# Shaping a minibinder against PyrR

A leucine, set beside a tyrosine in a helical turn, was the most distinctive residue of this site on bifunctional protein PyrR from Gemmatimonadetes. A 73-residue minibinder approached it from both sides. All structures and outcomes here were computed rather than measured, with changes in binding judged from how a structure prediction model rated each variant's interface.

Target sequence: MTHNVLDEAAARGLLAELSAQLDRAIEPEARLILIGIHRRGDSIAAEIGHHLEPTRGPIPIGSLDITLYRDDFGQVGALPTVGTTRIPESIEGAHIVIVDDVLHTGRTIRAALQELSDFGRARRIQLCVLVDRGGRQLPIQPDYVGRVIEVGPNQDVAVRVADTDGGWGVDIVALRAGREAGA

Starting binder: SAEELFQEQKENLMVIHEKVLRRLKYHTPGSTSPLANDLRRRMAALKDILDNDPSFDPMEVFNQLMSVKGQAR

The two are predicted to dock like this:
Amino acid sequence: MTHNVLDEAAARGLLAELSAQLDRAIEPEARLILIGIHRRGDSIAAEIGHHLEPTRGPIPIGSLDITLYRDDFGQVGALPTVGTTRIPESIEGAHIVIVDDVLHTGRTIRAALQELSDFGRARRIQLCVLVDRGGRQLPIQPDYVGRVIEVGPNQDVAVRVADTDGGWGVDIVALRAGREAGA
Amino acid sequence: SAEELFQEQKENLMVIHEKVLRRLKYHTPGSTSPLANDLRRRMAALKDILDNDPSFDPMEVFNQLMSVKGQAR
Repeated sequence: MTHNVLDEAAARGLLAELSAQLDRAIEPEARLILIGIHRRGDSIAAEIGHHLEPTRGPIPIGSLDITLYRDDFGQVGALPTVGTTRIPESIEGAHIVIVDDVLHTGRTIRAALQELSDFGRARRIQLCVLVDRGGRQLPIQPDYVGRVIEVGPNQDVAVRVADTDGGWGVDIVALRAGREAGA
Repeated sequence: SAEELFQEQKENLMVIHEKVLRRLKYHTPGSTSPLANDLRRRMAALKDILDNDPSFDPMEVFNQLMSVKGQAR
């Protein structure tokens, strides 16, 4: 049922590799802001920031809760729980990298882009994901990818992060009933 | 408890109010149109309810916030 694809050491290695991709691609003078998609994107963004700090100094890191911007939002009769979005400084003219754990349909990223538009006009917005599992329903692709993992129609990808799940890792799991859109 | 649930819902609605207000400000900067003014009045009234009404209906406040969000473009 659950199949471990990356253990702790392998997942940490992937985070370091992903961070190096950003460091190589992004100009040193760019005003870089990392913005994690809550929840696990926050942890990944923080880890990337730690990896980049020796060469770039402290990097501003924000967090998005995209609940109100999801396109499947509209249930009547239930008050959704909505977390705080925190953007540490103006995004005007900034080079934004959105960070998420798994890219699937692209619908989570569409919502993130819509919410960010309420904060101003960035110079550039790129997408960084730890895992790309495919299955796009929108024309959205990542700029930085840790691992491409293809899964079957009854499978999903789960990323574990230290502060939420007690450690780092990537697993293939059975798709649960009623579960459709991921990231 | 019922009191704890209400407080959690109120705090949640305050976050939602902030997000909707930000959207409104971004899409209606400096506008004095009747619609923009109406939306601003409704947001102010909802803020007053959240701050001062100890027994508001959380779902009613939520539905009004979503109405404003839908009209802010």

The binder's first and third helices flanked that leucine, the target's Leu68, and met a target loop running from Leu79 to Thr85. The first helix also reached the target helix bearing Glu115 and Asp118. Each variant made one swap in the parent sequence, meaning the best design up to that point.

## 1. Phenylalanine in place of Lys69

When phenylalanine was introduced in place of the binder's Lys69, predicted binding improved. The lysine, on the third helix, had touched the target's Leu68 and Tyr69 and hydrogen-bonded to the Leu68 backbone. Phenylalanine gave up the bond but kept both neighbours, whose hydrophobic surfaces probably suited a ring better than a charged chain. The swap was carried forward.

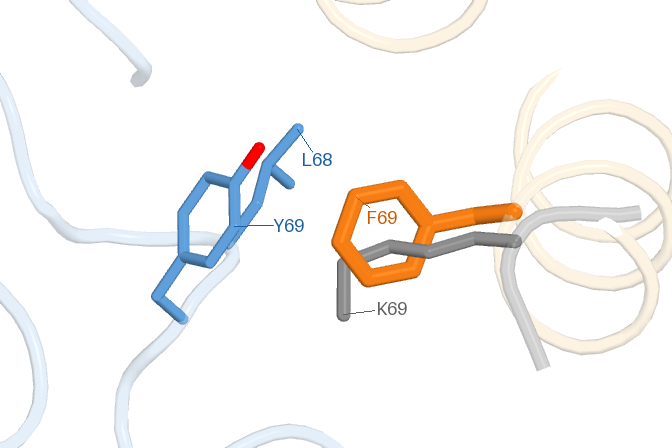
Phenylalanine (orange) in place of Lys69 (gray), beside the target's Leu68 and Tyr69 (blue). Dashes in these pictures mark polar contacts in a single prediction; the text goes by what most predictions agree on, which may be fewer bonds.

## 2. Tryptophan in place of Phe62

Tryptophan in place of Phe62 yielded a binder predicted to be about equivalent to the parent sequence. The larger ring on the third helix still met the target's Phe73, Leu79 and Pro80, and also reached Leu68. The added contact brought no evident gain, so phenylalanine stayed.

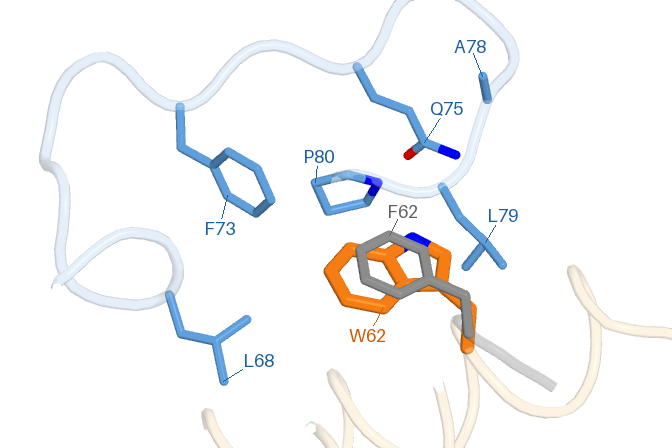
Tryptophan in place of Phe62, with the target's Leu68, Phe73, Leu79 and Pro80.

## 3. Glutamine in place of Met14

For modelled binding, glutamine in place of Met14 was inconsequential. Neither side chain at this first-helix position made lasting contact with the target, which probably explained why polarity mattered so little. Methionine was retained.

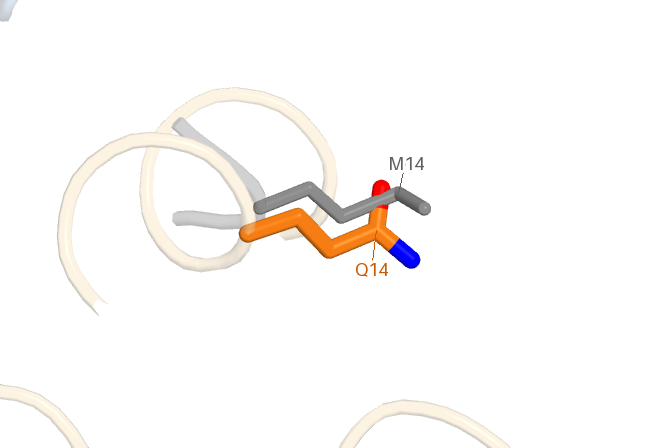
Glutamine in place of Met14, with no target residue close enough to draw.

## 4. Lysine in place of Arg22

By the model's reckoning, the variant with lysine in place of Arg22 bound about as well as the parent sequence. Arginine, on the first helix, had formed a salt bridge with the target's Glu115 and rested against Phe119. Lysine kept only the Phe119 contact, suggesting that a long, positive side chain could serve without that particular bridge. Arginine stayed.

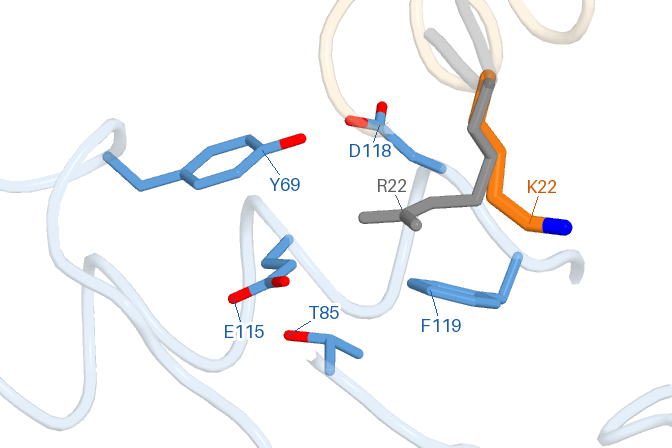
Lysine in place of Arg22, near the target's Glu115, Asp118 and Phe119.

## 5. Lysine in place of Gly70

With lysine in place of Gly70, the binder's predicted hold was essentially unchanged. This third-helix position had no steady partner on the target, and the long side chain found none. The swap was not kept.

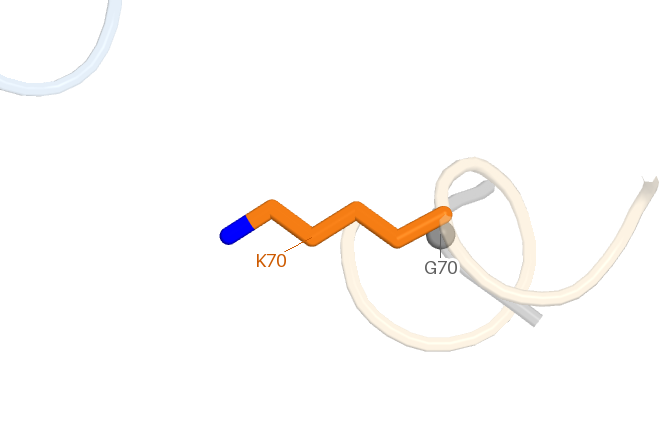
Lysine in place of Gly70, with no target residue within drawing range.

## 6. Alanine in place of Phe62

When alanine took the place of Phe62, computed binding improved. Of the ring's partners on the target, alanine kept Leu79 and lost Phe73 and Pro80. The binder's Gln9 and Met59 also left Leu79, while its Ile16 reached that residue and its Lys19 gained Thr84. Tryptophan had been tolerated here, so simple crowding was an unlikely explanation; the small side chain may instead have let the first helix settle differently along the loop. This variant became the parent sequence.

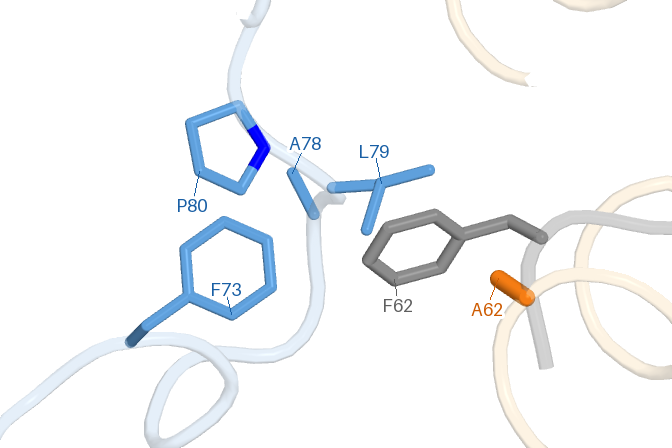
Alanine in place of Phe62, with the target's Phe73, Leu79 and Pro80.

## 7. Phenylalanine in place of Val15

Phenylalanine in place of Val15 yielded a far looser binder in the prediction. Valine, on the first helix, had nestled against the target's Val82 and Thr84, whereas the ring met only Gly83. The binder's Lys19 also lost Thr84, and its Tyr26 lost Gly120. The loop apparently lay too close to accommodate a ring, and valine was retained.

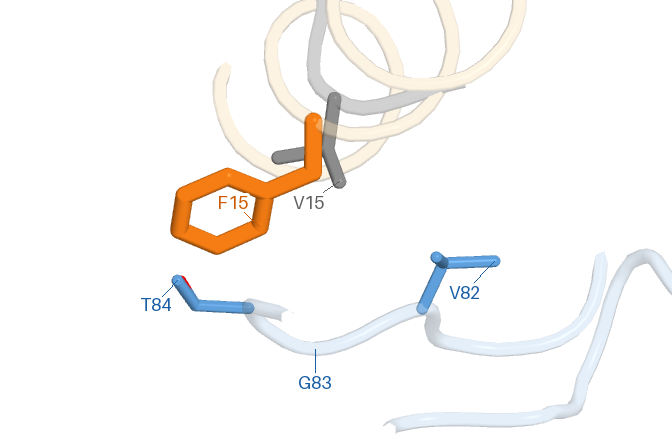
Phenylalanine in place of Val15, beside the target's Val82, Gly83 and Thr84.

## 8. Tyrosine in place of Arg22

For predicted binding, tyrosine in place of Arg22 was very harmful. It preserved contact with the target's Phe119 but not the salt bridge to Glu115, and the binder's Lys19 and Tyr26 slipped from Thr84 and Gly120, respectively. Lysine had lacked the bridge too, so the likelier cause was the loss of a flexible, positive group near an acidic surface. The swap was dropped.

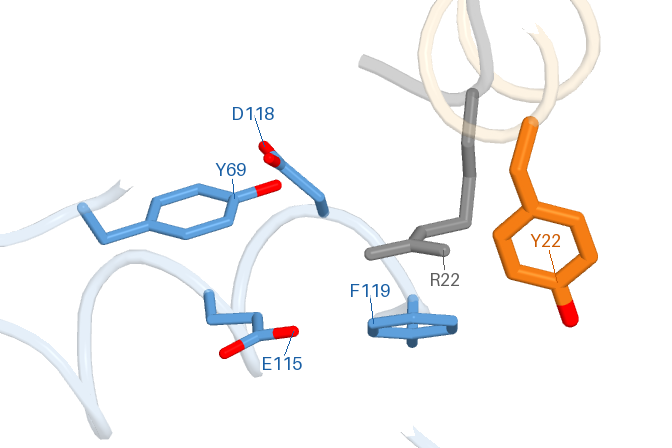
Tyrosine in place of Arg22, near the target's Glu115, Asp118 and Phe119.

## 9. Valine in place of Phe69

By the model's reckoning, the variant with valine in place of Phe69 was a far weaker binder. The complex could no longer be placed reliably, so no new contacts could be read. Valine may have been too short to cover the target's Leu68 and Tyr69, and phenylalanine stayed.

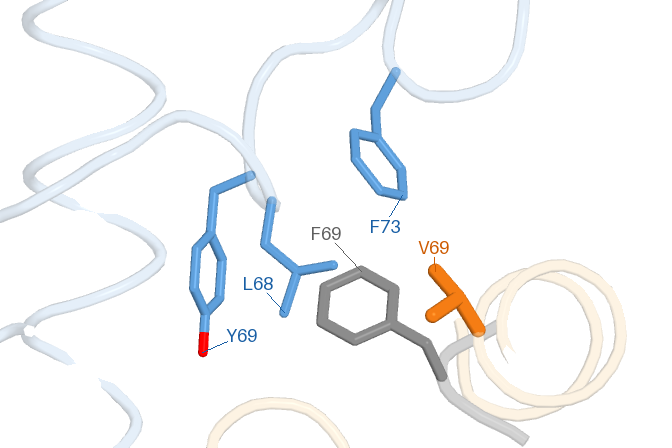
Valine in place of Phe69, with the target's Leu68, Tyr69 and Phe73.

## 10. Phenylalanine in place of Arg23

With phenylalanine in place of Arg23, the modelled hold loosened sharply. The ring on the first helix still touched the target's Asp118 but could not replace arginine's salt bridge to it. The binder's Ile16 and Met66 also lost the target's Leu68, suggesting that the charge pair helped seat the wider interface. Arginine was retained.

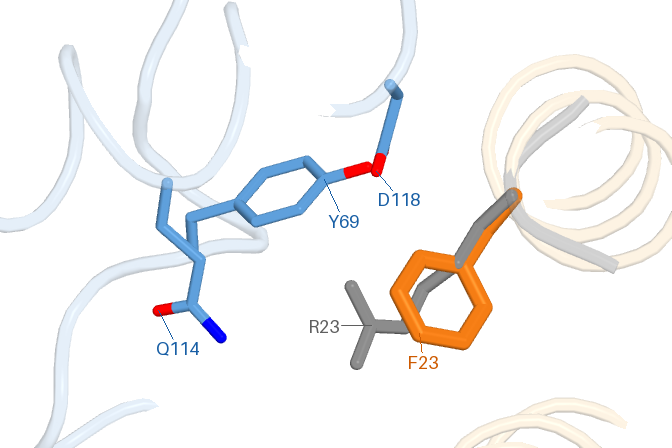
Phenylalanine in place of Arg23, near the target's Gln114 and Asp118.

## 11. Isoleucine in place of Phe69

When isoleucine was introduced in place of Phe69, predicted binding weakened greatly, and the model found no dependable arrangement of the complex. Isoleucine and valine both branch next to the backbone, while phenylalanine and the original lysine reach farther. Reach toward the target's Leu68 and Tyr69 therefore seemed to matter as well as hydrophobicity. The swap was discarded.

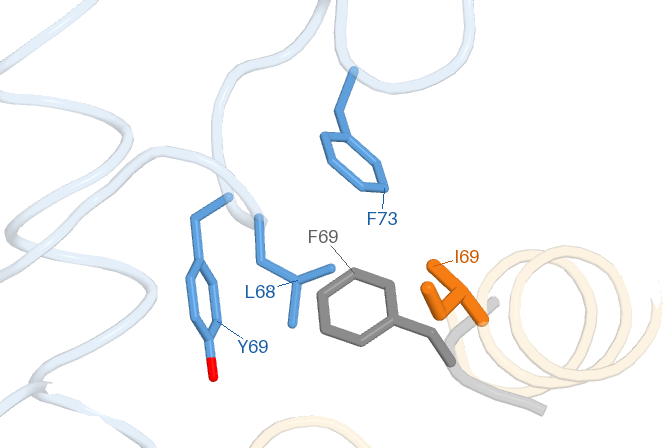
Isoleucine in place of Phe69, with the target's Leu68, Tyr69 and Phe73.

## 12. Alanine in place of Arg22

Alanine in place of Arg22 yielded a binder predicted to be much looser. It reached neither the target's Glu115 nor Phe119, and the binder's Lys19 and Tyr26 lost the same contacts as in the tyrosine variant. This again pointed to a need for length and positive charge, and arginine stayed.

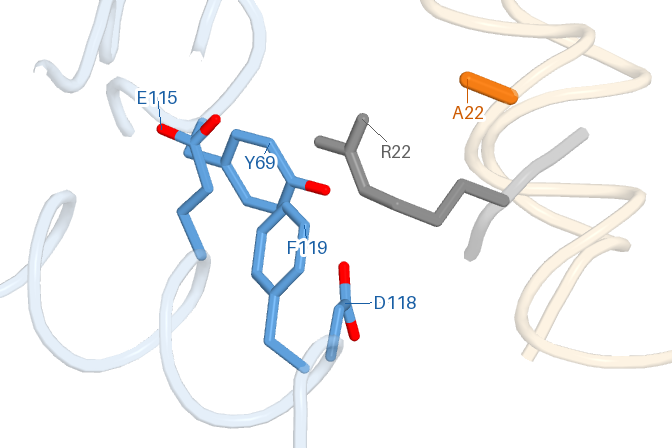
Alanine in place of Arg22, with the target's Glu115, Asp118 and Phe119.

## 13. Serine in place of Lys19

For computed binding, serine in place of Lys19 was severely harmful. From the first helix, lysine had lain along the target's Leu68, Val82 and Thr84. It had hydrogen-bonded to Thr85 and the backbones of Asp65 and Gly83, and formed a salt bridge with Glu115. Serine only grazed Leu68, apparently too short to join this network. Lysine was retained.

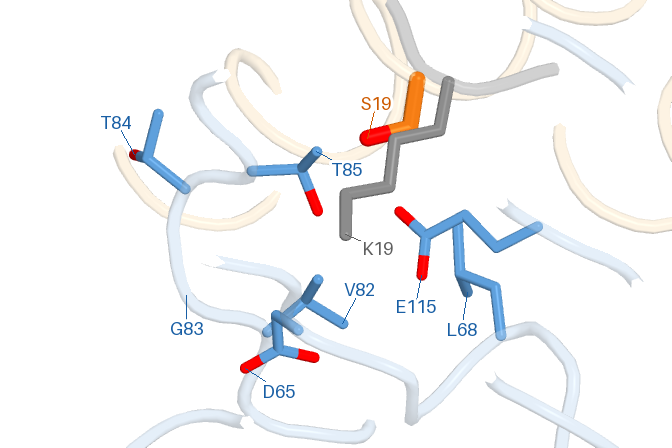
Serine in place of Lys19, among the target's Asp65, Leu68, Val82, Thr85 and Glu115.

## 14. Arginine in place of Lys19

By the model's reckoning, the variant with arginine in place of Lys19 bound far more weakly. Arginine lost the target's Thr84, yet kept lysine's other partners and added a salt bridge to Asp65. The contacts did not explain so large a decline, although the broad guanidinium group may have fitted less well than lysine's compact amino group. The swap was dropped.

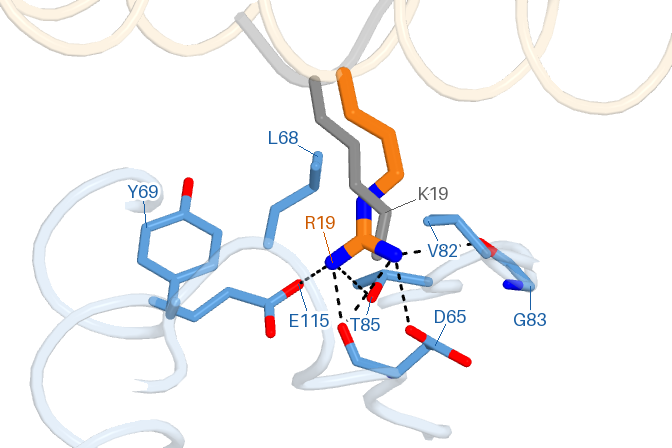
Arginine in place of Lys19, among the target's Asp65, Gly83, Thr85 and Glu115.

## 15. Arginine in place of Tyr26

With arginine in place of Tyr26, the predicted hold tightened. This first-helix residue lost its packing against the target's Ser117 but kept the hydrogen bond to that residue's backbone, along with contacts to Asp118 and Gly120. The binder's Arg22 also regained an earlier contact with Asp118. No new salt bridge appeared, so the benefit may have come from general attraction to the acidic surroundings. The swap was carried forward.

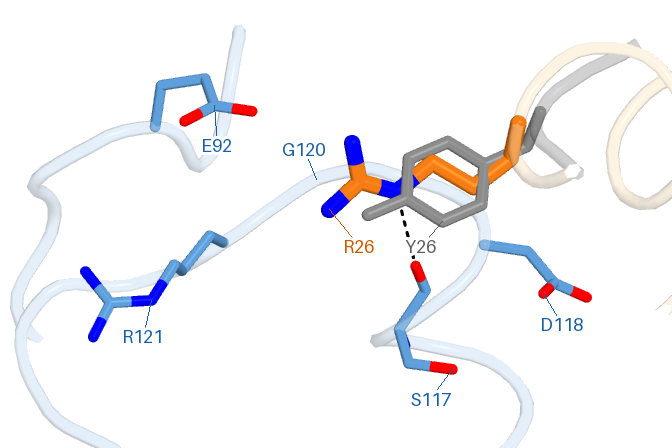
Arginine in place of Tyr26, near the target's Glu92, Ser117, Asp118 and Gly120.

## 16. Glutamate in place of Arg26

When glutamate was introduced in place of Arg26, modelled binding weakened. It still touched the target's Asp118 but lost Gly120 and the Ser117 hydrogen bond, and it brought a negative charge close to Glu92. Repulsion plausibly contributed, consistent with arginine's advantage over neutral tyrosine. Arginine stayed.

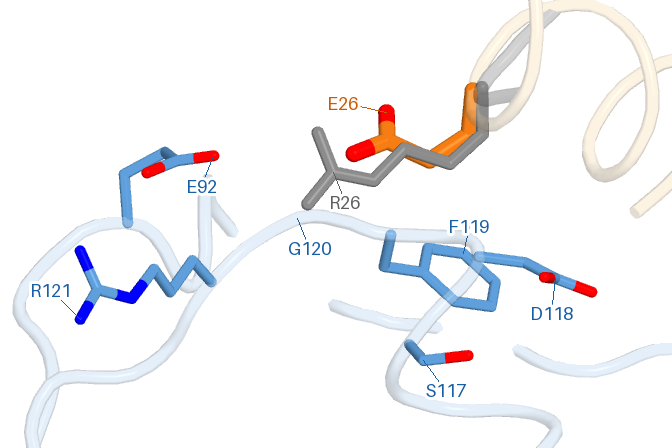
Glutamate in place of Arg26, near the target's Glu92, Ser117, Asp118 and Gly120.

## 17. Lysine in place of Val20

Lysine in place of Val20 yielded a far looser binder in the prediction, with no trustworthy placement on the target. Valine had only brushed the target's Leu68, so lost contact was an insufficient explanation. A long, charged side chain may have intruded on that hydrophobic patch or disturbed the binder's own packing. Valine was retained.

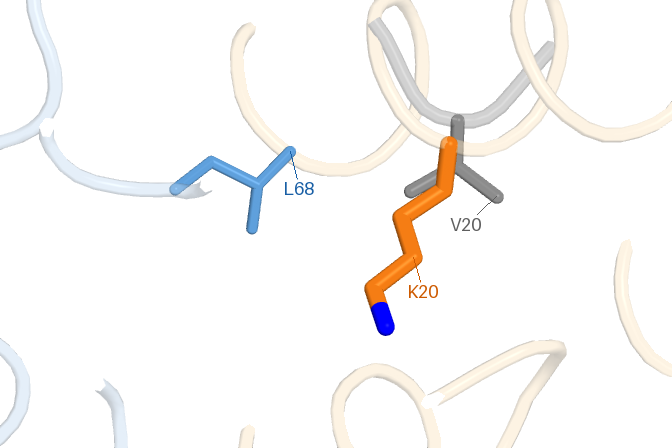
Lysine in place of Val20, beside the target's Leu68.

## What the target wanted from a binder

The best design was the variant from trial 15, carrying Arg26, Ala62 and Phe69. It was predicted to bind far better than the starting design, with a confidently modelled interface.

Final binder: SAEELFQEQKENLMVIHEKVLRRLKRHTPGSTSPLANDLRRRMAALKDILDNDPSFDPMEVANQLMSVFGQAR

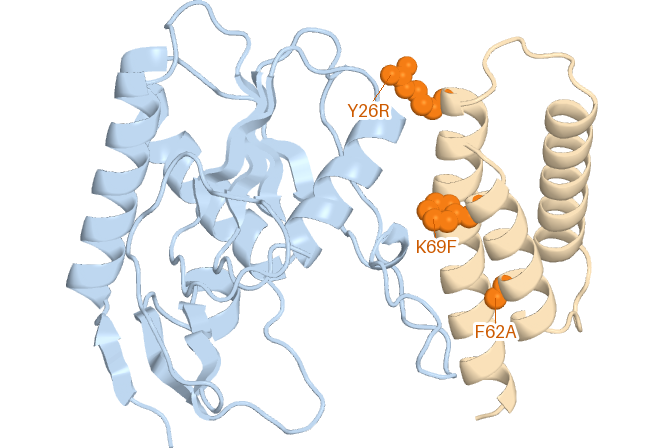
The final complex, with the target pale blue, the binder pale orange and side chains that differ from the start as orange spheres.

The predictions favored hydrophobic cover for the target's Leu68, Tyr69 and nearby loop. On the binder, this meant a far-reaching aromatic side chain at position 69, compact valines at 15 and 20, and alanine over a ring at 62. The binder's Ile16 and Met66 added packing, while its Asn12 and His27 hydrogen-bonded to the loop backbone and Asp118, respectively, though none of these was varied.

Toward the target's Glu115 and Asp118, the predictions favored positive charge: lysine specifically at binder position 19, arginine or lysine at 22, and arginine at 23 and 26. Positions 14 and 70 tolerated the swaps tried. The choices to avoid were serine or arginine at 19, uncharged residues at 22 or 23, an acid at 26, a ring at 15, lysine at 20, and valine or isoleucine at 69.